The target is a PRC-barrel domain-containing protein from Methanobacterium, or possibly a single domain of it.

Target sequence: MHAKDLSGKDIVDSNGDTVGVVDDLEIDVTNKMVTGIIAKEGTISGKLGMGEERVISMDMVDAIGDKVILRRMERRM

The site spans strands, loops and helices, and mixes hydrophobic side chains with charges of both signs. The binder is a nanobody that meets it through all three complementarity-determining regions (CDRs) and part of its framework.

Starting design: QVQLVESGGGLVQAGGSLRLSCAASGSTSRINEWGWYRQAPGKQRELVAAITIFGSTEYADSVKGRFTLSRDNAKNTVYLQMNSLKPEDTAVYYCNVYGPDEYWGQGTQVTVSS

Co-folded model of the target and the binder:
């Protein structure tokens, strides 16, 4: 899978609801790691340049396939 | 760097309502998750409610149906509407953000008198 294949994929939450679309990747070039997904809210509005750019940390991602699946929220503390 | 400012706590009679606010400033584009936690004297801090940047929510069982978490994207602010308050809701309430850096607010006291 190439980085360009991720652009435009739907992002879904742990309930399967579509919440955004992949715009780009964030890379740490020193450690040669993908650190995050650059996302836009909404599927259609994001393609029209609407909505804020968000950085989703890779530790929030459960799986990447036809869609990007976010993990369940974990309780912290 | 993210700074969190909480407001809206106070003293209220049982059955009453309060609305807590948490405003974030600074580098907010990396906030992936907002949360409200609470800690009563002698107890461990517990999650009350959480919301993702896309609006998915989770609530503690003890507050479901009474508390509602919402987000105002334009203000980088989350609100916790607390209805039907009980004395056992008495605690210091803390705002939290995560993504993967974690930041905490100073806490706001909520006291529910019986």
């Amino acid at each position: 899978m190439h980085a360009k294949d991720l652009s435009g994929k739907d992002i879904v939450d742990s309930n399967g609801d579509t919440v955004g679309v992949v715009d780009d990747l964030e890379i740490d070039v020193t450690n040669k790691m993908v650190t995050g997904i650059i996302a836009k809210e909404g599927t259609i509005s994001g393609k029209l340049g609407m909505g804020e750019e968000r950085v989703i940390s890779m530790d929030m991602v459960d799986a990447i396939g036809d869609k990007v699946i976010l993990r369940r929220m974990e309780r912290r503390m | 760097q993210v700074q969190l400012v909480e407001s809206g706590g106070g003293l209220v009679q049982a059955g009453g309502s309060l609305r807590l606010s948490c405003a974030a400033s600074g580098s907010t584009s990396r906030i992936n998750e907002w949360g409200w936690y609470r800690q009563a004297p002698g107890k461990q801090r517990e999650l009350v409610a959480a919301i993702t940047i896309f609006g998915s929510t989770e609530y503690a069982d003890s507050v479901k149906g009474r508390f509602t978490l919402s987000r105002d994207n334009a203000k980088n602010t989350v609100y916790l509407q607390m209805n039907s308050l009980k004395p056992e809701d008495t605690a210091v309430y803390y705002c939290n953000v995560y993504g993967p850096d974690e930041y905490w607010g100073q806490g706001t006291q909520v006291t529910v008198s019986s």

All structures and binding outcomes described here are computed, and none is measured. Numbering runs sequentially along each chain and follows no antibody scheme. Residues belong to the binder unless identified as the target's. Each candidate is made from the running best and compared with it, and its mutations are carried forward only if it fares better.

The first candidate is F54L/Y98V. In CDR2, F54 packs against target V19, E41, I56 and L70, while Y98 in CDR3 hydrogen-bonds to target D59 and rests against target R76. The pair is likely a setback. No reliable pose emerges, and although the smaller side chains may fill the aromatic positions poorly, neither mutation can be blamed alone.

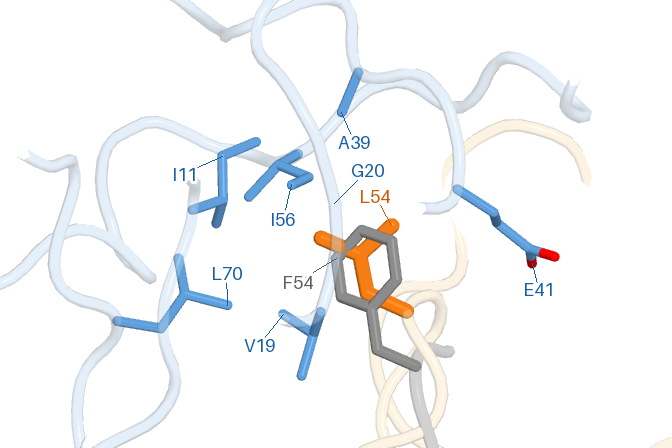
F54L near target V19, E41, I56 and L70, with the old side chain gray, the new one orange and target residues blue. Dashes in these pictures mark polar contacts in a single prediction; some don't hold up in repeat predictions, and the text doesn't count them.

N32R replaces a CDR1 asparagine that hydrogen-bonds to the backbone of target V55 and S57 and touches target M60. With this mutation, the binder is predicted to hold the target more loosely. Its placement is uncertain, but a long arginine probably cannot reproduce the bonds of a compact amide.

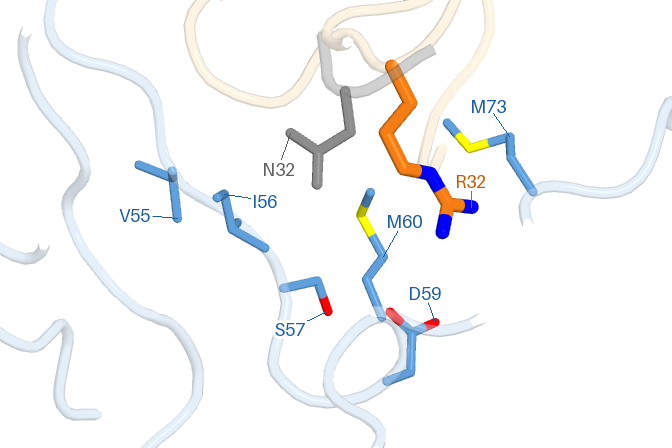
N32R beside target V55, S57, D59 and M60.

P100R changes a CDR3 proline that only grazes target S57 and D59. Predicted affinity rises sharply, and the candidate becomes the running best. R100 makes no persistent contact with the target, although E58 gains a salt bridge to target R72. The local contacts do not explain the gain, which may arise indirectly from a change in loop shape.

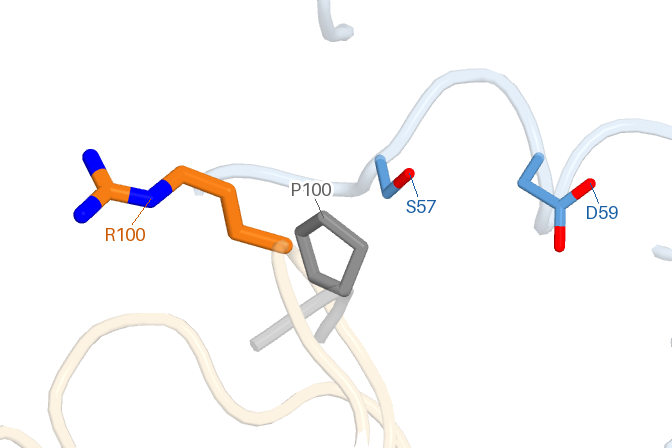
P100R with target S57 and D59.

I53T puts a smaller, polar residue in place of a CDR2 isoleucine that lies against target R54. It is likely a large setback. The complex cannot be modelled with confidence, so a need for nonpolar bulk here is only an inference.

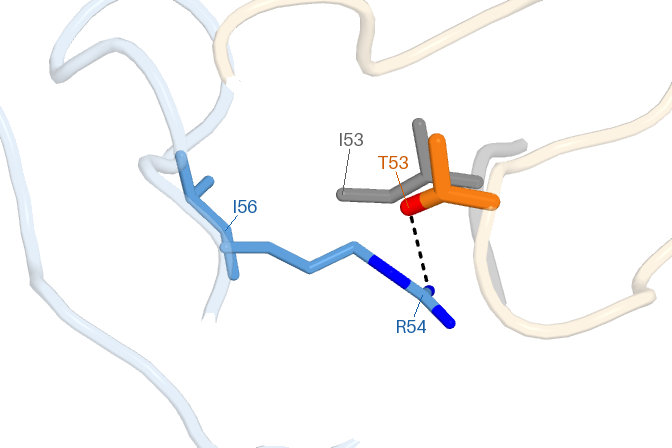
I53T near target R54 and I56.

N32E alters the asparagine that bonds to the backbone of target V55 and S57 and now contacts target I56 as well as M60. This binder is expected to bind far more loosely. No dependable pose is found, but a charged glutamate cannot donate a hydrogen bond, which may leave the target backbone unsatisfied.

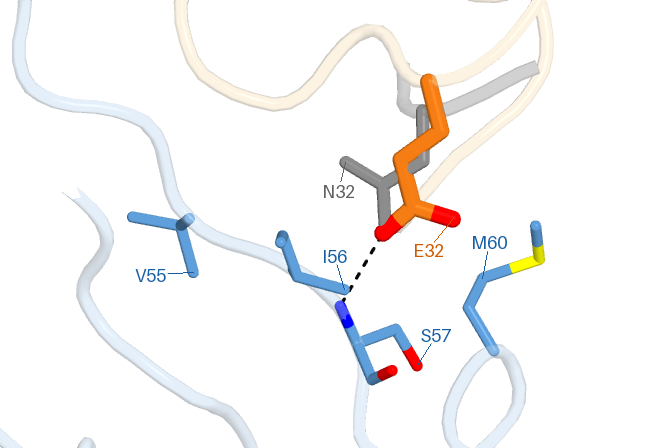
N32E beside target V55, I56, S57 and M60.

N32S offers the same stretch of target backbone a hydroxyl in place of the amide. Computed affinity falls steeply. The new contacts are unresolved; serine can hydrogen-bond, but may be too short to bridge target V55 and S57.

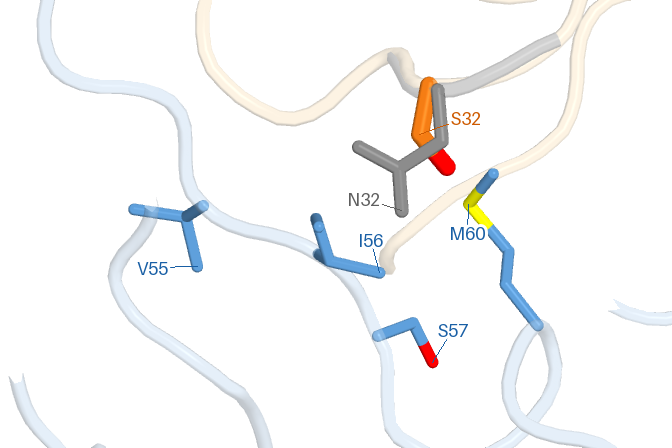
N32S with target V55, I56, S57 and M60.

S56T adds a methyl group to a CDR2 serine that touches and hydrogen-bonds to target D13. It is likely an improvement, and joins P100R in the running best. T56 keeps the same contacts, so the cause is not evident, though its branched side chain may hold the hydroxyl more steadily toward the aspartate.

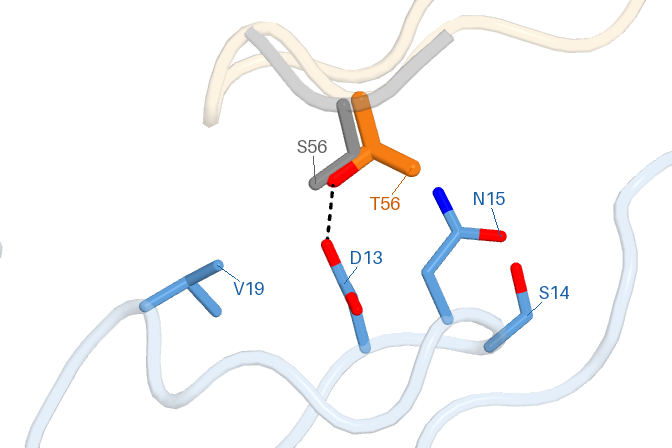
S56T near target D13, S14, N15 and V19.

N32Q lengthens by one methylene the side chain that bonds to the backbone of target V55 and S57. The resulting binder is predicted to bind much more weakly. It adopts no trustworthy pose. Because glutamine retains the amide, the result suggests that reach and geometry matter as well as chemistry.

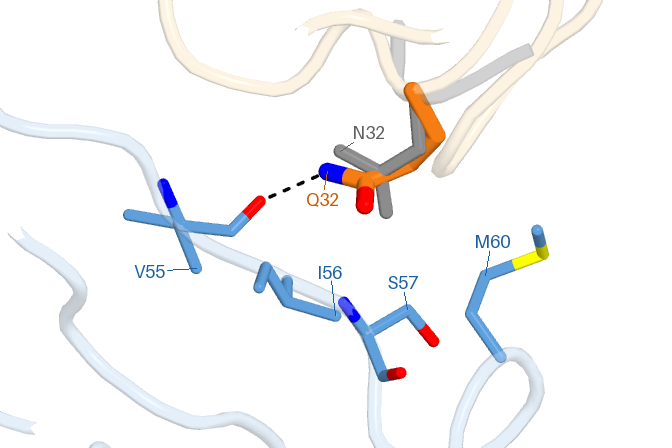
N32Q alongside target V55, I56, S57 and M60.

E58A truncates a CDR2 glutamate that hydrogen-bonds to target S14 and the backbone of target M73 and E74. It also forms a salt bridge with target R72, while lying near the like charge of target E74. Predicted affinity drops sharply. The variant cannot be placed reliably, but losing the polar network plausibly costs more than any relief from repulsion returns.

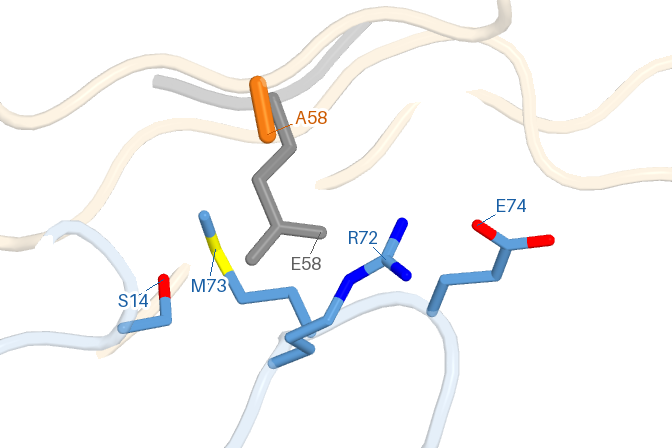
E58A, laid onto the earlier design's pose, with target S14, R72, M73 and E74.

N32M substitutes a flexible, nonpolar side chain for the asparagine next to target V55, S57 and M60. It is likely a major setback. The binding geometry is uncertain, and any packing against target M60 presumably fails to replace the backbone hydrogen bonds.

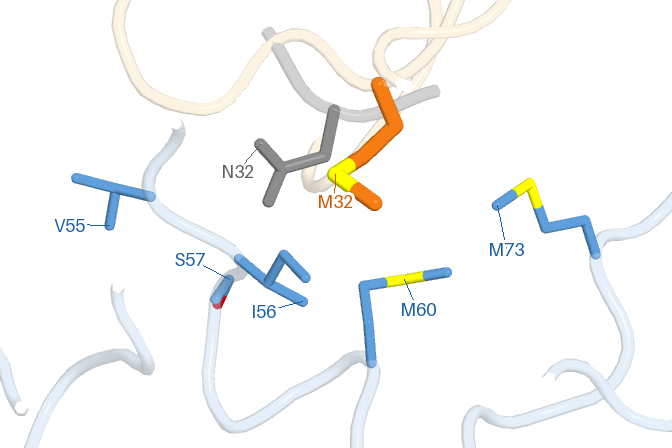
N32M among target V55, S57, M60 and M73.

T52N/I53F changes adjacent CDR2 residues, of which T52 contacts target M60 and M73, and I53 contacts target R54. With both mutations, the binder is predicted to bind more tightly, and both enter the running best. N52 retains only target M73, whereas F53 spreads across target E41, E52, E53, R54 and I56. Elsewhere, the I31 backbone gains a hydrogen bond to target R54, Y37 meets target M77, and F54 reaches target I11. The broad ring may suit the nonpolar stems of the surrounding charged side chains, although its contribution cannot be separated from that of T52N.

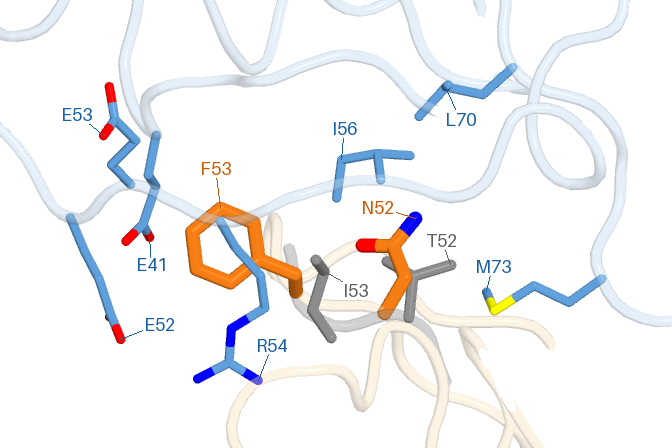
T52N/I53F with target E41, E52, E53, R54, I56 and M73.

N32T places a branched hydroxyl side chain where asparagine bonds to the backbone of target V55 and S57 and contacts target I56 and M60. Modelled affinity declines steeply. T32 still touches target M60 but makes neither backbone bond, supporting the inference that this position depends on the precise fit of asparagine.

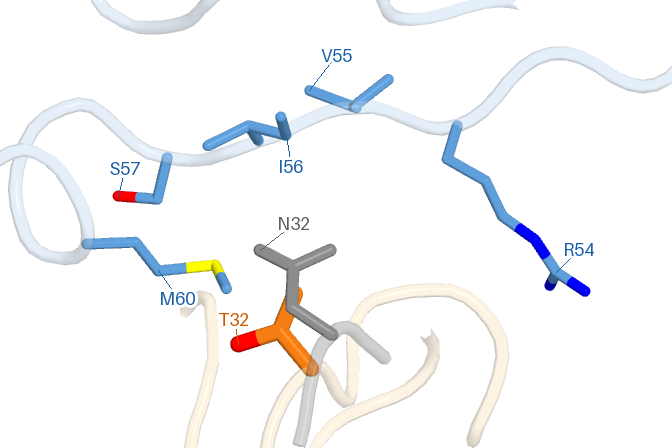
N32T near target R54, V55, I56, S57 and M60.

E58I removes the carboxylate that bonds to target S14 and the backbone of target M73 and E74, at a position that also contacts target R72. It is likely a large setback. I58 lies against target M73 and E74 without hydrogen bonds, while L47 loses target E74 and A50 loses target M73. As with alanine, the missing hydrogen-bond acceptor is a plausible cause, and hydrophobic bulk appears to be no substitute.

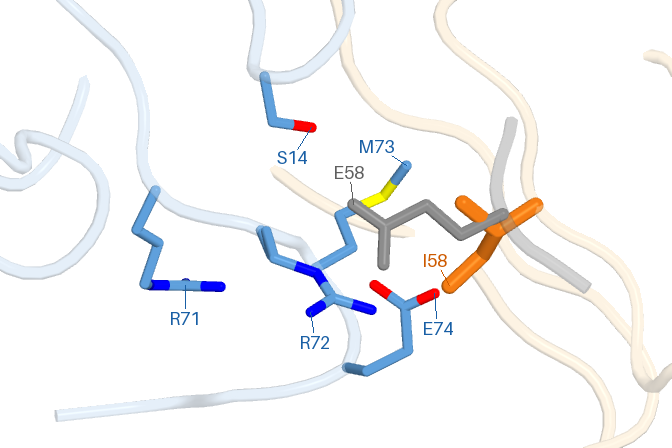
E58I beside target S14, R72, M73 and E74.

R30G/E33Q neutralizes two CDR1 charges. R30 pairs with target E26 and touches target V55, while E33 now forms salt bridges with target R71 and R76 and rests on target M73. This binder is expected to hold the target far more loosely. G30 has no stable contact, Q33 keeps only target M73, and Y37 and N96 lose their hydrogen bonds to target R76. R100 picks up a salt bridge to target E26, apparently without making good the loss. Broken charge pairing probably contributes, but the share of each mutation is unknown.

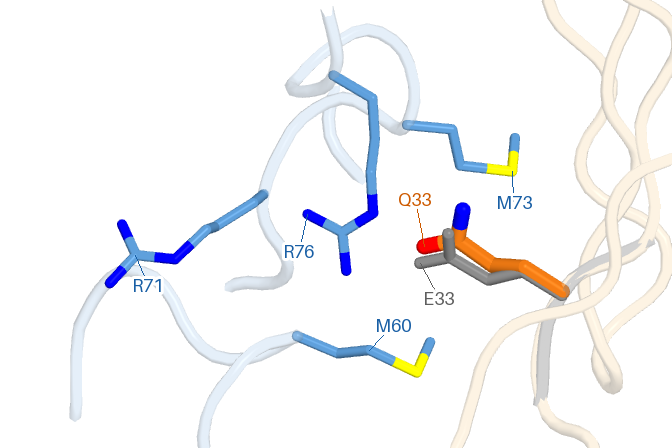
E33Q with target M60, R71, M73 and R76.

I51N makes polar a CDR2 residue that only brushes target M73. Predicted affinity goes down markedly. N51 remains just as peripheral, and E33 gains contact with target M60, so the interface offers no explanation. The isoleucine may instead support CDR2 from within the nanobody.

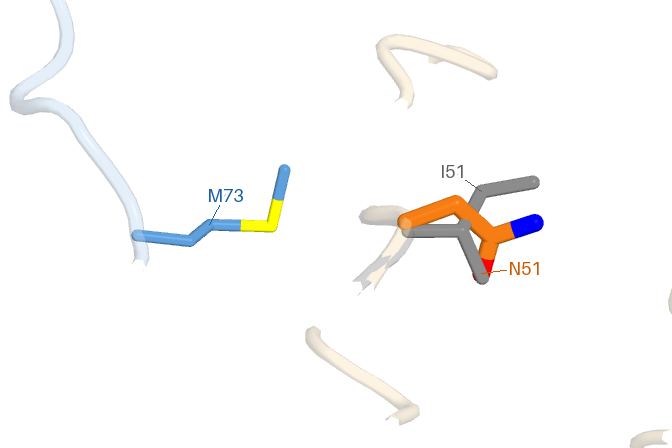
I51N and target M73.

E33K reverses the charge of the glutamate paired with target R71 and R76. It is likely a severe setback. K33 still contacts target M73, but the salt bridges disappear, N32 loses its bond to the target S57 backbone, and Y37 loses target R76 and M77. A positive charge facing these arginines probably unsettles the neighbouring interface too.

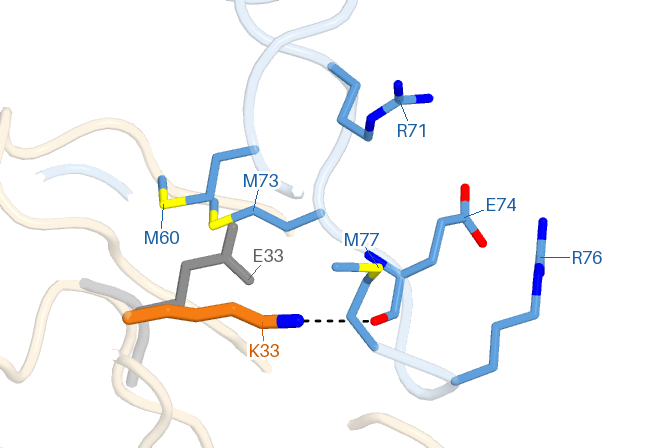
E33K among target R71, M73, R76 and M77.

Y98E replaces the tyrosine that hydrogen-bonds to target D59 and packs against both it and target R76. The binder is predicted to bind more loosely as a result. E98 forms a salt bridge with target R76, and E33 gains contact with target M60. However, the new carboxylate sits close to target D59, where repulsion and the lost hydrogen bond may outweigh those additions.

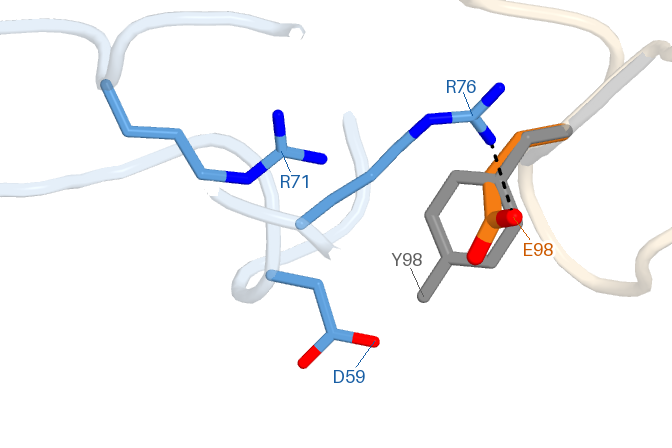
Y98E near target D59, R71 and R76.

F53E/Y98R exchanges two aromatic residues for charged ones: F53 covers target E41, E52, E53, R54 and I56, and Y98 engages target D59 and R76. Computed affinity falls a long way. E53 only skims the target, and R98 contacts target R75 while facing like charges on target R71 and R75. E33 gains target M60 but loses its salt bridge to target R76, I31 loses its bond to target R54, and N32 loses target I56. Both reduced packing and repulsion may contribute.

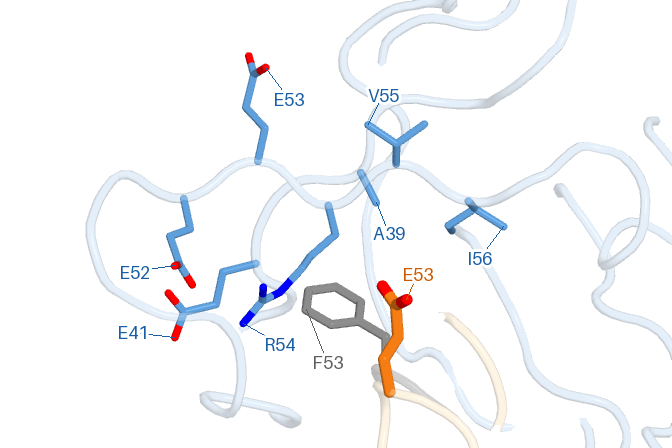
F53E with target E41, E52, E53, R54, V55 and I56.

A50E enlarges a CDR2 alanine that sits against target M73. It is likely a large setback. E50 keeps that contact and adds a salt bridge to target R76, but E58 loses its hydrogen bonds to target S14 and the target E74 backbone. The added bulk or charge may push E58 out of position.

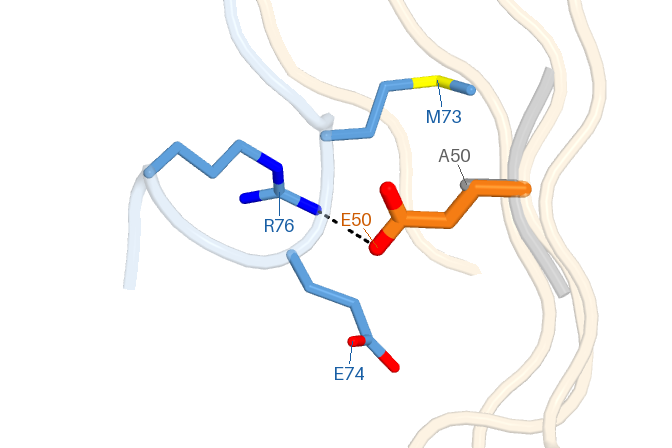
A50E beside target M73, E74 and R76.

The best design overall carries T52N/I53F/S56T/P100R. It is predicted to bind far better than the starting design, and its interface is modelled with confidence.

Final design: QVQLVESGGGLVQAGGSLRLSCAASGSTSRINEWGWYRQAPGKQRELVAAINFFGTTEYADSVKGRFTLSRDNAKNTVYLQMNSLKPEDTAVYYCNVYGRDEYWGQGTQVTVSS

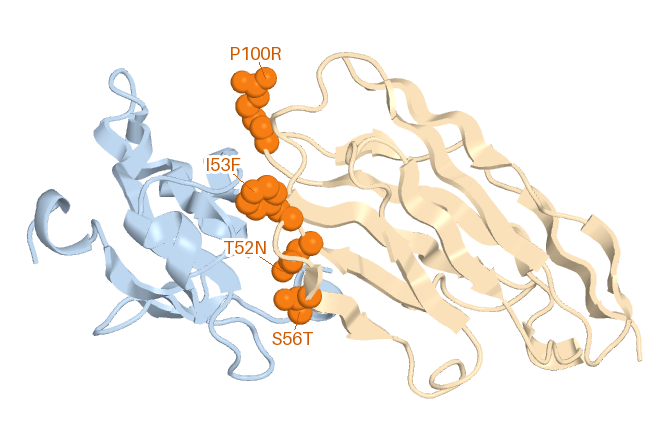
The final complex, with the target pale blue, the binder pale orange and side chains that differ from the start as orange spheres.

Against this target, the predictions favor precisely placed polar side chains combined with aromatic packing. Position 32 calls for asparagine, whose amide meets the backbone of target V55 and S57; none of the longer, shorter, charged or nonpolar replacements tried matches it. Glutamate is preferred at position 58, where it accepts hydrogen bonds from target S14 and the backbone of target M73 and E74, and at position 33, opposite target R71 and R76. Threonine at position 56 suits target D13, and tyrosine at position 98 engages both target D59 and R76 without repelling either.

Phenylalanines at positions 53 and 54 cover the patch around target I56, N52 touches target M73, and R30 pairs with target E26, although the evidence for these choices comes from paired mutations. Arginine at position 100 and isoleucine at position 51 are favored despite little direct contact, and alanine does better than glutamate at position 50. The predictions argue against small polar residues at position 53, against introducing a charge beside a like one, and against gaining a salt bridge at the expense of established hydrogen bonds.